The target was an archaeal methenyltetrahydrofolate cyclohydrolase, or possibly one domain of it.

Target sequence: MTDLINPAKDVDGFHPQNLGRLVQGRTDGMLPCTPSGVMRMLRWANIDLQGKRAVVLGRSRIVGMPAALLLAAKGADATVTVVHSRTEDAESICQEADIVVAAVGRPNMVTSSWIKPGAIVVDVGINRVDDATRERGWRLAGDVDPNVGEKASWLSPVPGGVGPMTIAMLMENTVRAAEMTLTANEKP

Starting minibinder, 67 residues: SELNRYLRLIKRLVEEAKKYKKTPLGQYAIEIFRDTPRIRRMMERFFNVEFYRKGGLLIIDLRDKNQ

Co-folded model of the target and the binder:
Amino acid sequence: MTDLINPAKDVDGFHPQNLGRLVQGRTDGMLPCTPSGVMRMLRWANIDLQGKRAVVLGRSRIVGMPAALLLAAKGADATVTVVHSRTEDAESICQEADIVVAAVGRPNMVTSSWIKPGAIVVDVGINRVDDATRERGWRLAGDVDPNVGEKASWLSPVPGGVGPMTIAMLMENTVRAAEMTLTANEKP
Amino acid sequence: SELNRYLRLIKRLVEEAKKYKKTPLGQYAIEIFRDTPRIRRMMERFFNVEFYRKGGLLIIDLRDKNQ
Repeated sequence: MTDLINPAKDVDGFHPQNLGRLVQGRTDGMLPCTPSGVMRMLRWANIDLQGKRAVVLGRSRIVGMPAALLLAAKGADATVTVVHSRTEDAESICQEADIVVAAVGRPNMVTSSWIKPGAIVVDVGINRVDDATRERGWRLAGDVDPNVGEKASWLSPVPGGVGPMTIAMLMENTVRAAEMTLTANEKP
Repeated sequence: SELNRYLRLIKRLVEEAKKYKKTPLGQYAIEIFRDTPRIRRMMERFFNVEFYRKGGLLIIDLRDKNQ
């Protein structure tokens, strides 16, 4: 039963061995899809991370902590501060950041007062909020107030930001797992 | 089978990715899908999926032979 849990089959990247490989800076593990999607999105936007001050809002095992590790990793080279519900002066800390990754799960928590002019803001949040103007009665909102886009140099959209990138990362992991299965079946 | 589980997941992810095809990041997400010929052949065999390139994009065509 426990021998059926295989890190090579862990397409979401949640297995402890894949998380351990991430901590070790290894490239042969399955990365958690949402944090790796954040990194791909920053690369797509041509954002240079080297020497930048990055704040990760949230410290979950599957998003915040892996995102902090990826941002700080050799090659990305950001200086990372992890901010959470127990952080004193969280707004002031966030105001110092060149890059803010918002992964707290609270709609519109990050407002314009949280960022400095020209900051880059990645909104990981996907929250349902009531909206009587919609046929279904609700809409999607991120963790970041959309007005931040007037102050930020770049703000990822919700929807159409981290969601599609997470899908792409999960697809990459799944294709890798399938290829490994094919290779294992072909060994003499 | 284990491989069949992966192929079904890939098909599901293709359908989800299509929902974002009109956005810049959605278009980028579709383009970074890794083209593995063995996986493509398995998808075509089991799920009526065709992969091809047009205009620099990897196009995923879900076909239903009964329609």

All structures were predicted, and all effects on binding were computed from them rather than measured.

With Tyr6→Phe/Leu25→His in place, the target was predicted to be engaged worse than by the starting design, which remained the parent. In its first helix, the binder's Tyr6 had rested against target Thr174, Ala177 and Ala178. In its second, Leu25 had lain among target Met41, Trp44, Gly161 and Met165. The variant could not be placed reliably. A polar imidazole probably suited that greasy patch poorly, although the loss of the tyrosine hydroxyl may also have mattered.

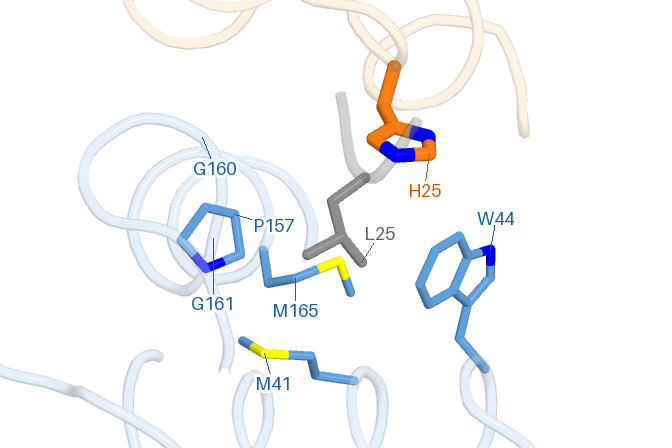
Leu25→His laid onto the parent's pose near target Met41, Trp44 and Met165, with the old side chain gray, the new one orange and target residues blue. Dashes in these pictures mark polar contacts in a single prediction; a bond that most other predictions lack is treated as absent in the text.

The predicted binding outcome for Tyr28→Gln/Ile32→Leu, relative to the parent, was a loss. The binder's Tyr28 had leaned on target Trp44 and Met165, while Ile32, a turn further along, only grazed Arg40, Met165, Ala168, Met169 and Glu172 of the target. No dependable pose emerged. Glutamine lacks a broad ring to lay against tryptophan and methionine, a plausible cause, though the two substitutions were not separated.

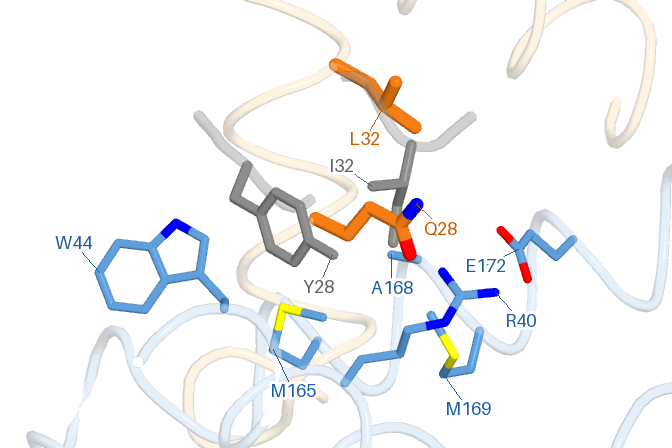
Tyr28→Gln/Ile32→Leu laid onto the parent's pose near target Arg40, Trp44, Met165 and Glu172.

Leu25→Ile/Ile32→Tyr made predicted binding much stronger, and this variant became the parent. The binder's Ile25 kept the leucine's partners and added target Pro157 and Pro164. Where Ile32 had hardly reached the surface, Tyr32 settled against target Arg40, Met169 and Glu172 and hydrogen-bonded to the glutamate. Tyrosine seems suited to such a mixed site, offering a ring to the nonpolar parts and a hydroxyl to the carboxylate, but either substitution could have contributed. Elsewhere, binder Ile39 gained target Glu172, and binder Glu16 lost target Ile167.

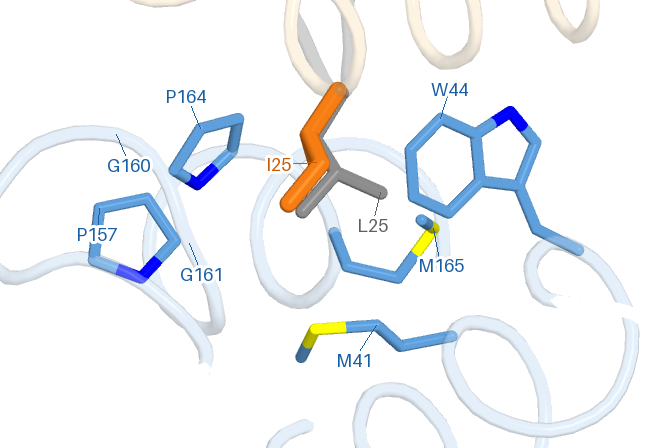
Leu25→Ile among target Met41, Trp44, Pro157, Pro164 and Met165.

As a result of Glu2→Arg/Thr23→Ile, predicted affinity fell sharply below the parent's. Both binder positions were peripheral: Glu2 brushed target Thr181, and Thr23, in the loop between the first two helices, brushed target Gly160. The variant had no trustworthy placement, which such slight contacts do not explain. A threonine just before a helix often caps it with its hydroxyl, so isoleucine may have unsettled the binder itself.

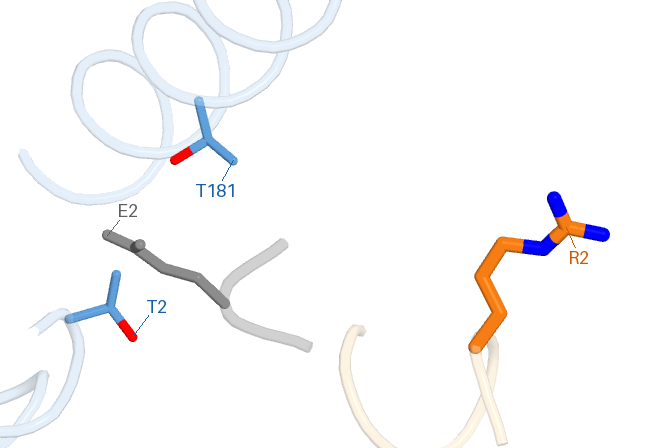
Glu2→Arg laid onto the parent's pose near target Thr2 and Thr181.

With Glu2→Thr/Arg5→Thr in place, the target was predicted to be engaged far worse than by the parent. The binder's Glu2 had been marginal, and Arg5 had no lasting contact with the target, yet the variant's position became uncertain. The contacts offer no reason. Threonine, being β-branched, is a poor helix former, and introducing it twice might have frayed the first helix.

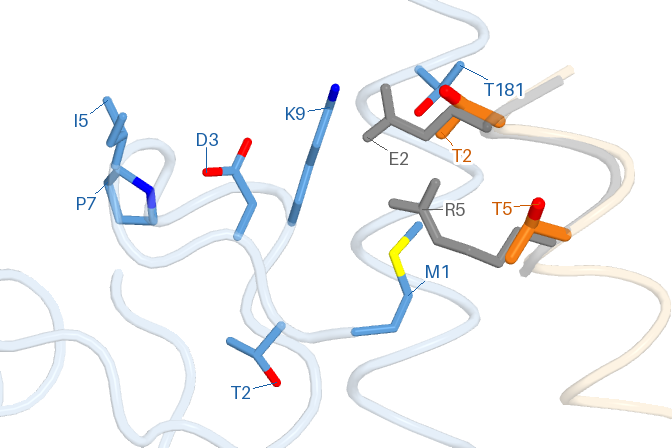
Glu2→Thr/Arg5→Thr near target Asp3, Lys9 and Thr181.

The predicted outcome for Thr23→Gln/Tyr28→Trp was a large loss against the parent. The binder's Tyr28 had fitted against target Arg40, Trp44 and Met165, while Thr23 skimmed target Gly160. No reliable complex was obtained. The larger indole may have crowded the site, or the loop may again have missed its threonine.

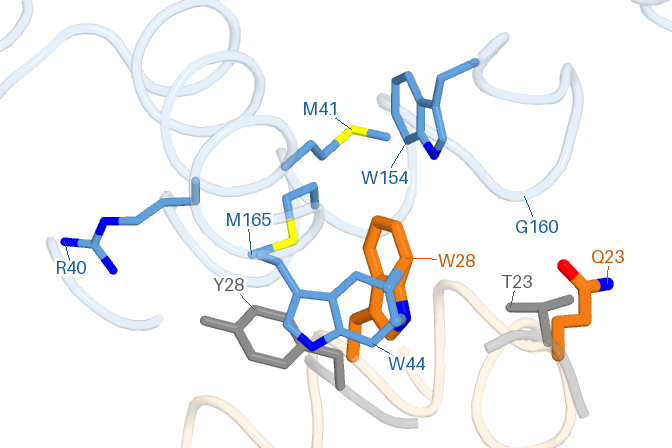
Thr23→Gln/Tyr28→Trp near target Arg40, Trp44, Gly160 and Met165.

Glu2→Arg/Leu3→Val made predicted binding weaker than the parent's. The binder's Arg2 merely brushed target Thr181, as the glutamate had. Leu3 had reached target Ala178 and Leu182, but the shorter valine kept only Leu182, which may explain the decline. It came despite new contacts: binder Arg5 formed a salt bridge with target Asp10, while binder Tyr6 and Ala29 met target Val11 and Pro164, respectively. Since the pose survived Arg2 here, Thr23→Ile became the likelier cause of the earlier collapse.

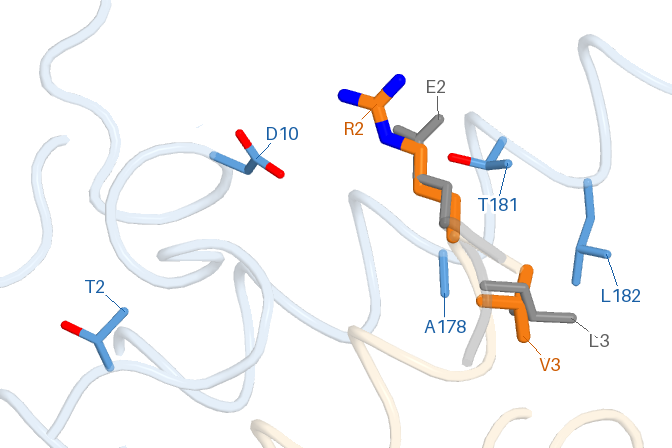
Glu2→Arg/Leu3→Val near target Asp10, Ala178, Thr181 and Leu182.

As a result of Arg5→Leu/Tyr20→Gln, computed affinity decreased steeply from the parent's. The binder's Tyr20, at the end of the first helix, had covered target Gly160, Pro164 and Ile167, and the variant found no convincing pose. Glutamine would be a poor replacement for a ring lying on glycine and proline. However, this was another large loss involving binder Arg5, so that residue could not be dismissed despite its lack of steady contact.

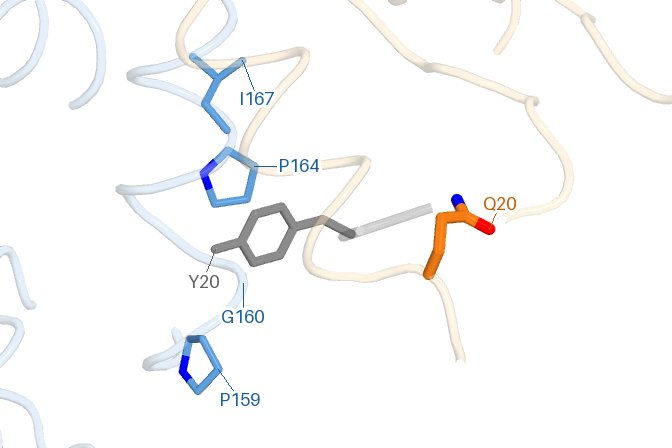
Tyr20→Gln laid onto the parent's pose near target Pro159, Gly160, Pro164 and Ile167.

With Glu2→Tyr/Phe46→Tyr in place, the modelled binder engaged the target far worse than the parent did, and in a different pose. Its Tyr2 left the neighborhood of target Thr181 for Met41, Trp44, Gly161 and Met165, hydrogen-bonding to the Gly161 backbone. Binder residue 46, in the third helix, moved from target Leu182 to Met171. Tyr2 had thus taken the patch previously held by Ile25. Its new contacts belonged to a rearranged complex and were no evidence of a better fit.

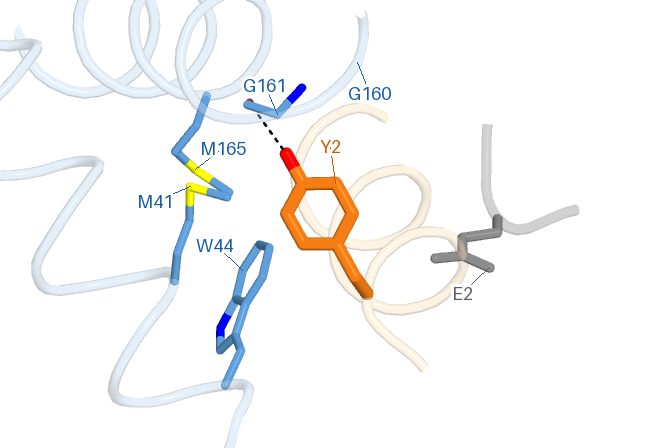
Glu2→Tyr near target Met41, Trp44, Gly161 and Met165, with the parent laid onto the variant's pose.

The predicted outcome for Ile25→Met/Met42→Ile was a gain over the parent, and both substitutions were carried forward. The binder's Met25 held target Met41, Trp44 and Met165 but gave up Pro157, Gly161 and Pro164. In the third helix, Ile42 kept target Val175 and Glu179 and lost Ala178. Binder Leu3 gained target Thr181, while binder Tyr32 lost target Met169. These contacts do not readily explain an improvement. Flexible methionine may have conformed better to the tryptophan and methionines around it, but its effect was not isolated.

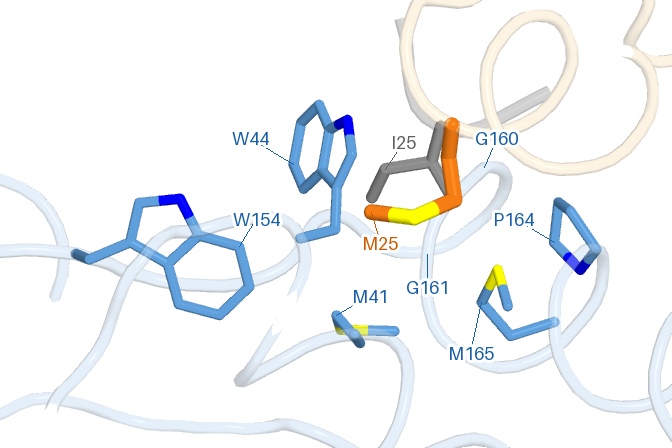
Ile25→Met among target Met41, Trp44, Trp154 and Met165.

Tyr20→Gln/Phe33→Tyr made predicted binding much weaker than the new parent's. The ring of binder Tyr20 was again removed from target Gly160, Pro164 and Ile167. Binder Phe33 had sat against target Ala168, Met171 and Glu172, where an added hydroxyl might have lacked room. The complex could not be modelled with confidence. Both variants carrying Gln20 had now fared badly, which suggested a need for the ring without proving it.

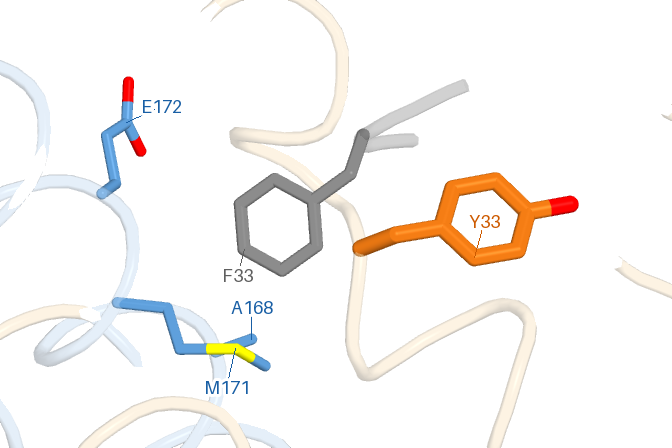
Phe33→Tyr laid onto the parent's pose near target Ala168, Met171 and Glu172.

As a result of Leu13→Ile/Ala29→Val, predicted affinity increased, and the variant replaced the parent. The binder's Ile13 retained target Leu170 and Met171 while releasing Ile167. Ala29 had scarcely reached target Ala168, whereas Val29 met both Ala168 and Pro164, apparently filling a small nonpolar gap. Nearby, binder Tyr28 gained a hydrogen bond to target Arg40, and binder Tyr32 shifted its packing from target Glu172 to Ala168 and Met169. Binder Leu3 lost target Thr181, and binder Phe33 lost target Ala168. The gain could be credited only to the pair.

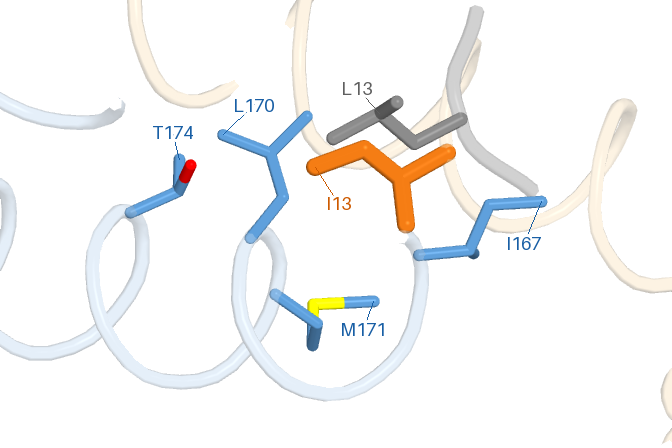
Leu13→Ile beside target Ile167, Leu170, Met171 and Thr174.

With Phe33→Met/Met43→Leu in place, the target was predicted to be engaged about as well as by the parent, which was retained. The binder's Met33 touched target Met171 as the phenylalanine had, and Leu43 just reached the same residue, where Met43 had made no steady contact. Binder Met25 also picked up target Pro164. Position 33 appeared to need nonpolar bulk more than a ring.

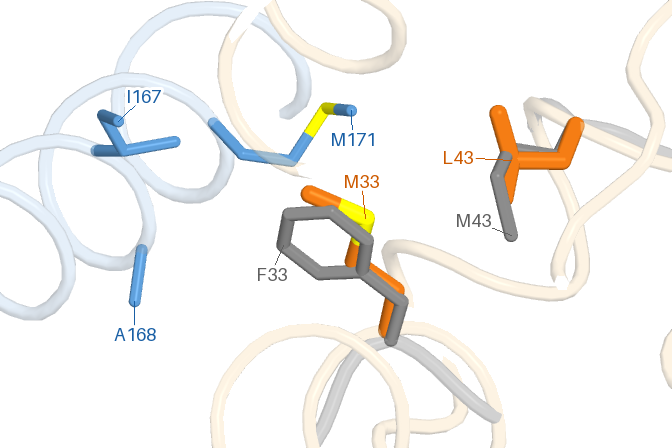
Phe33→Met/Met43→Leu near target Ile167, Ala168 and Met171.

The predicted outcome for Glu2→Tyr/Glu16→Asn was essentially a wash, so the parent stood. The binder's Tyr2 lay against target Lys9, and Met25 again reached target Pro164. Binder Asn16 kept the contact with target Ile167 that Glu16 was making in this parent, so the charge seemed dispensable. Tyr2 caused no rearrangement this time, pointing to Phe46→Tyr or the older background as a factor in the earlier change of pose.

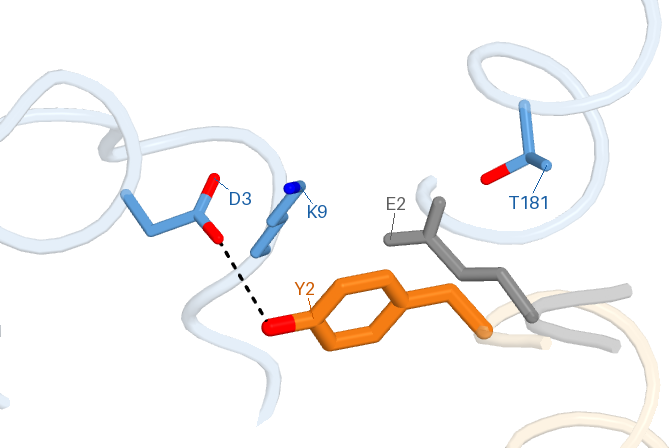
Glu2→Tyr near target Asp3, Lys9 and Thr181.

Tyr20→Phe/Arg38→Phe made predicted binding little different from the parent's and was not kept. The binder's Phe20 preserved the contacts with target Gly160, Pro164 and Ile167, suggesting that the ring mattered more than the hydroxyl. Binder Arg38 had formed a salt bridge with target Glu179 but also lay near the like charge of target Arg176. Phe38 gave up both attraction and repulsion, perhaps an even trade, and rested against target Glu172, Val175 and Arg176. Small contact shifts followed at binder Met25, Tyr32 and Phe33.

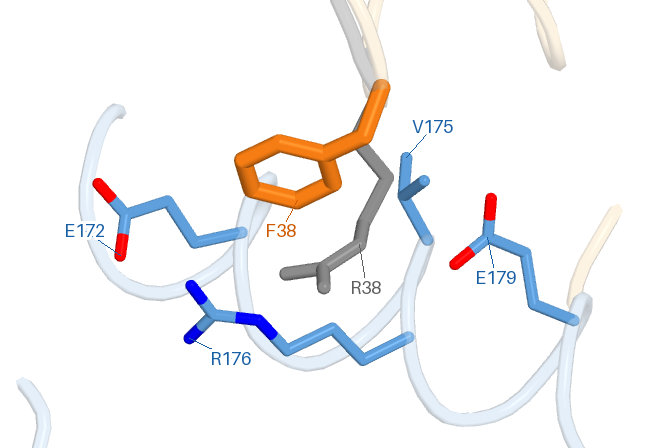
Arg38→Phe beside target Glu172, Val175, Arg176 and Glu179.

As a result of Glu16→Gln/Val29→Ala, predicted affinity roughly held, and the parent stayed. The binder's Gln16 still touched target Ile167. Ala29 only skimmed target Pro164 and Ala168, binder Tyr28 lost its hydrogen bond to target Arg40, and binder Met25 gained target Pro164. That valine could be removed so cheaply hinted that Ile13 had contributed to the earlier gain, although Gln16 might have masked a cost.

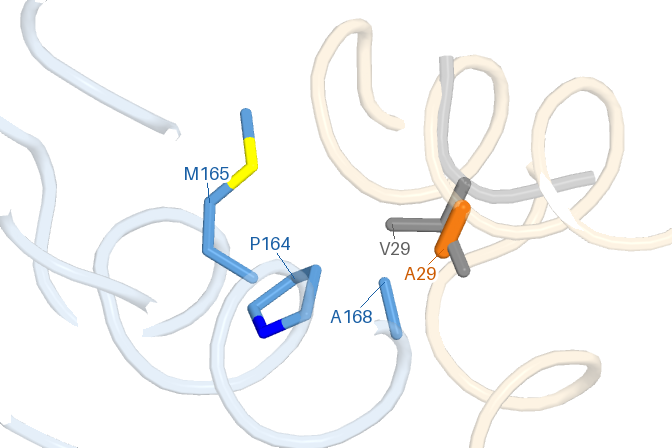
Val29→Ala near target Pro164, Met165 and Ala168.

The best design overall carried Leu13→Ile/Leu25→Met/Ala29→Val/Ile32→Tyr/Met42→Ile. It was predicted to bind far better than the starting design, with a confidently modelled interface.

Final sequence: SELNRYLRLIKRIVEEAKKYKKTPMGQYVIEYFRDTPRIRRIMERFFNVEFYRKGGLLIIDLRDKNQ

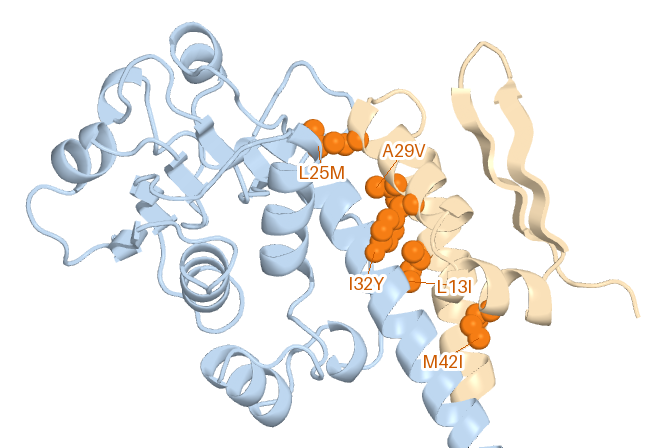
The final complex, with the target pale blue, the binder pale orange and the side chains that differ from the start as orange spheres.

The predictions favored a largely nonpolar face laid along the target's helical stretch from Pro164 to Leu182. In the binder's first helix, this meant leucine at 3 against target Ala178 and Leu182, Tyr6, Leu9 and Ile10 around target Thr174, and an aliphatic residue at 13 against target Leu170 and Met171. Position 20 favored an aromatic ring over target Gly160, Pro164 and Ile167.

In the second helix, the models favored a hydrophobic residue at 25, with methionine in the best design, against target Met41, Trp44 and Met165. They kept tyrosines at 28 and 32, which combined packing with hydrogen bonds to target Arg40 and Glu172, respectively. Valine or alanine served at 29, and phenylalanine or methionine at 33. In the third helix, binder Ile39 and Ile42 covered target Val175, Phe46 met target Leu182, and Arg38 and Arg41 paired with target Glu179, although position 38 also accepted phenylalanine. Position 16 tolerated neutral amides.

The predictions disfavored variants that put glutamine at binder position 20 or 28, histidine at 25, tryptophan at 28 or tyrosine at 33 or 46, as well as those that shortened Leu3 or replaced Arg5 or Thr23. Because every substitution was tested in a pair, each of these cautions remained an inference.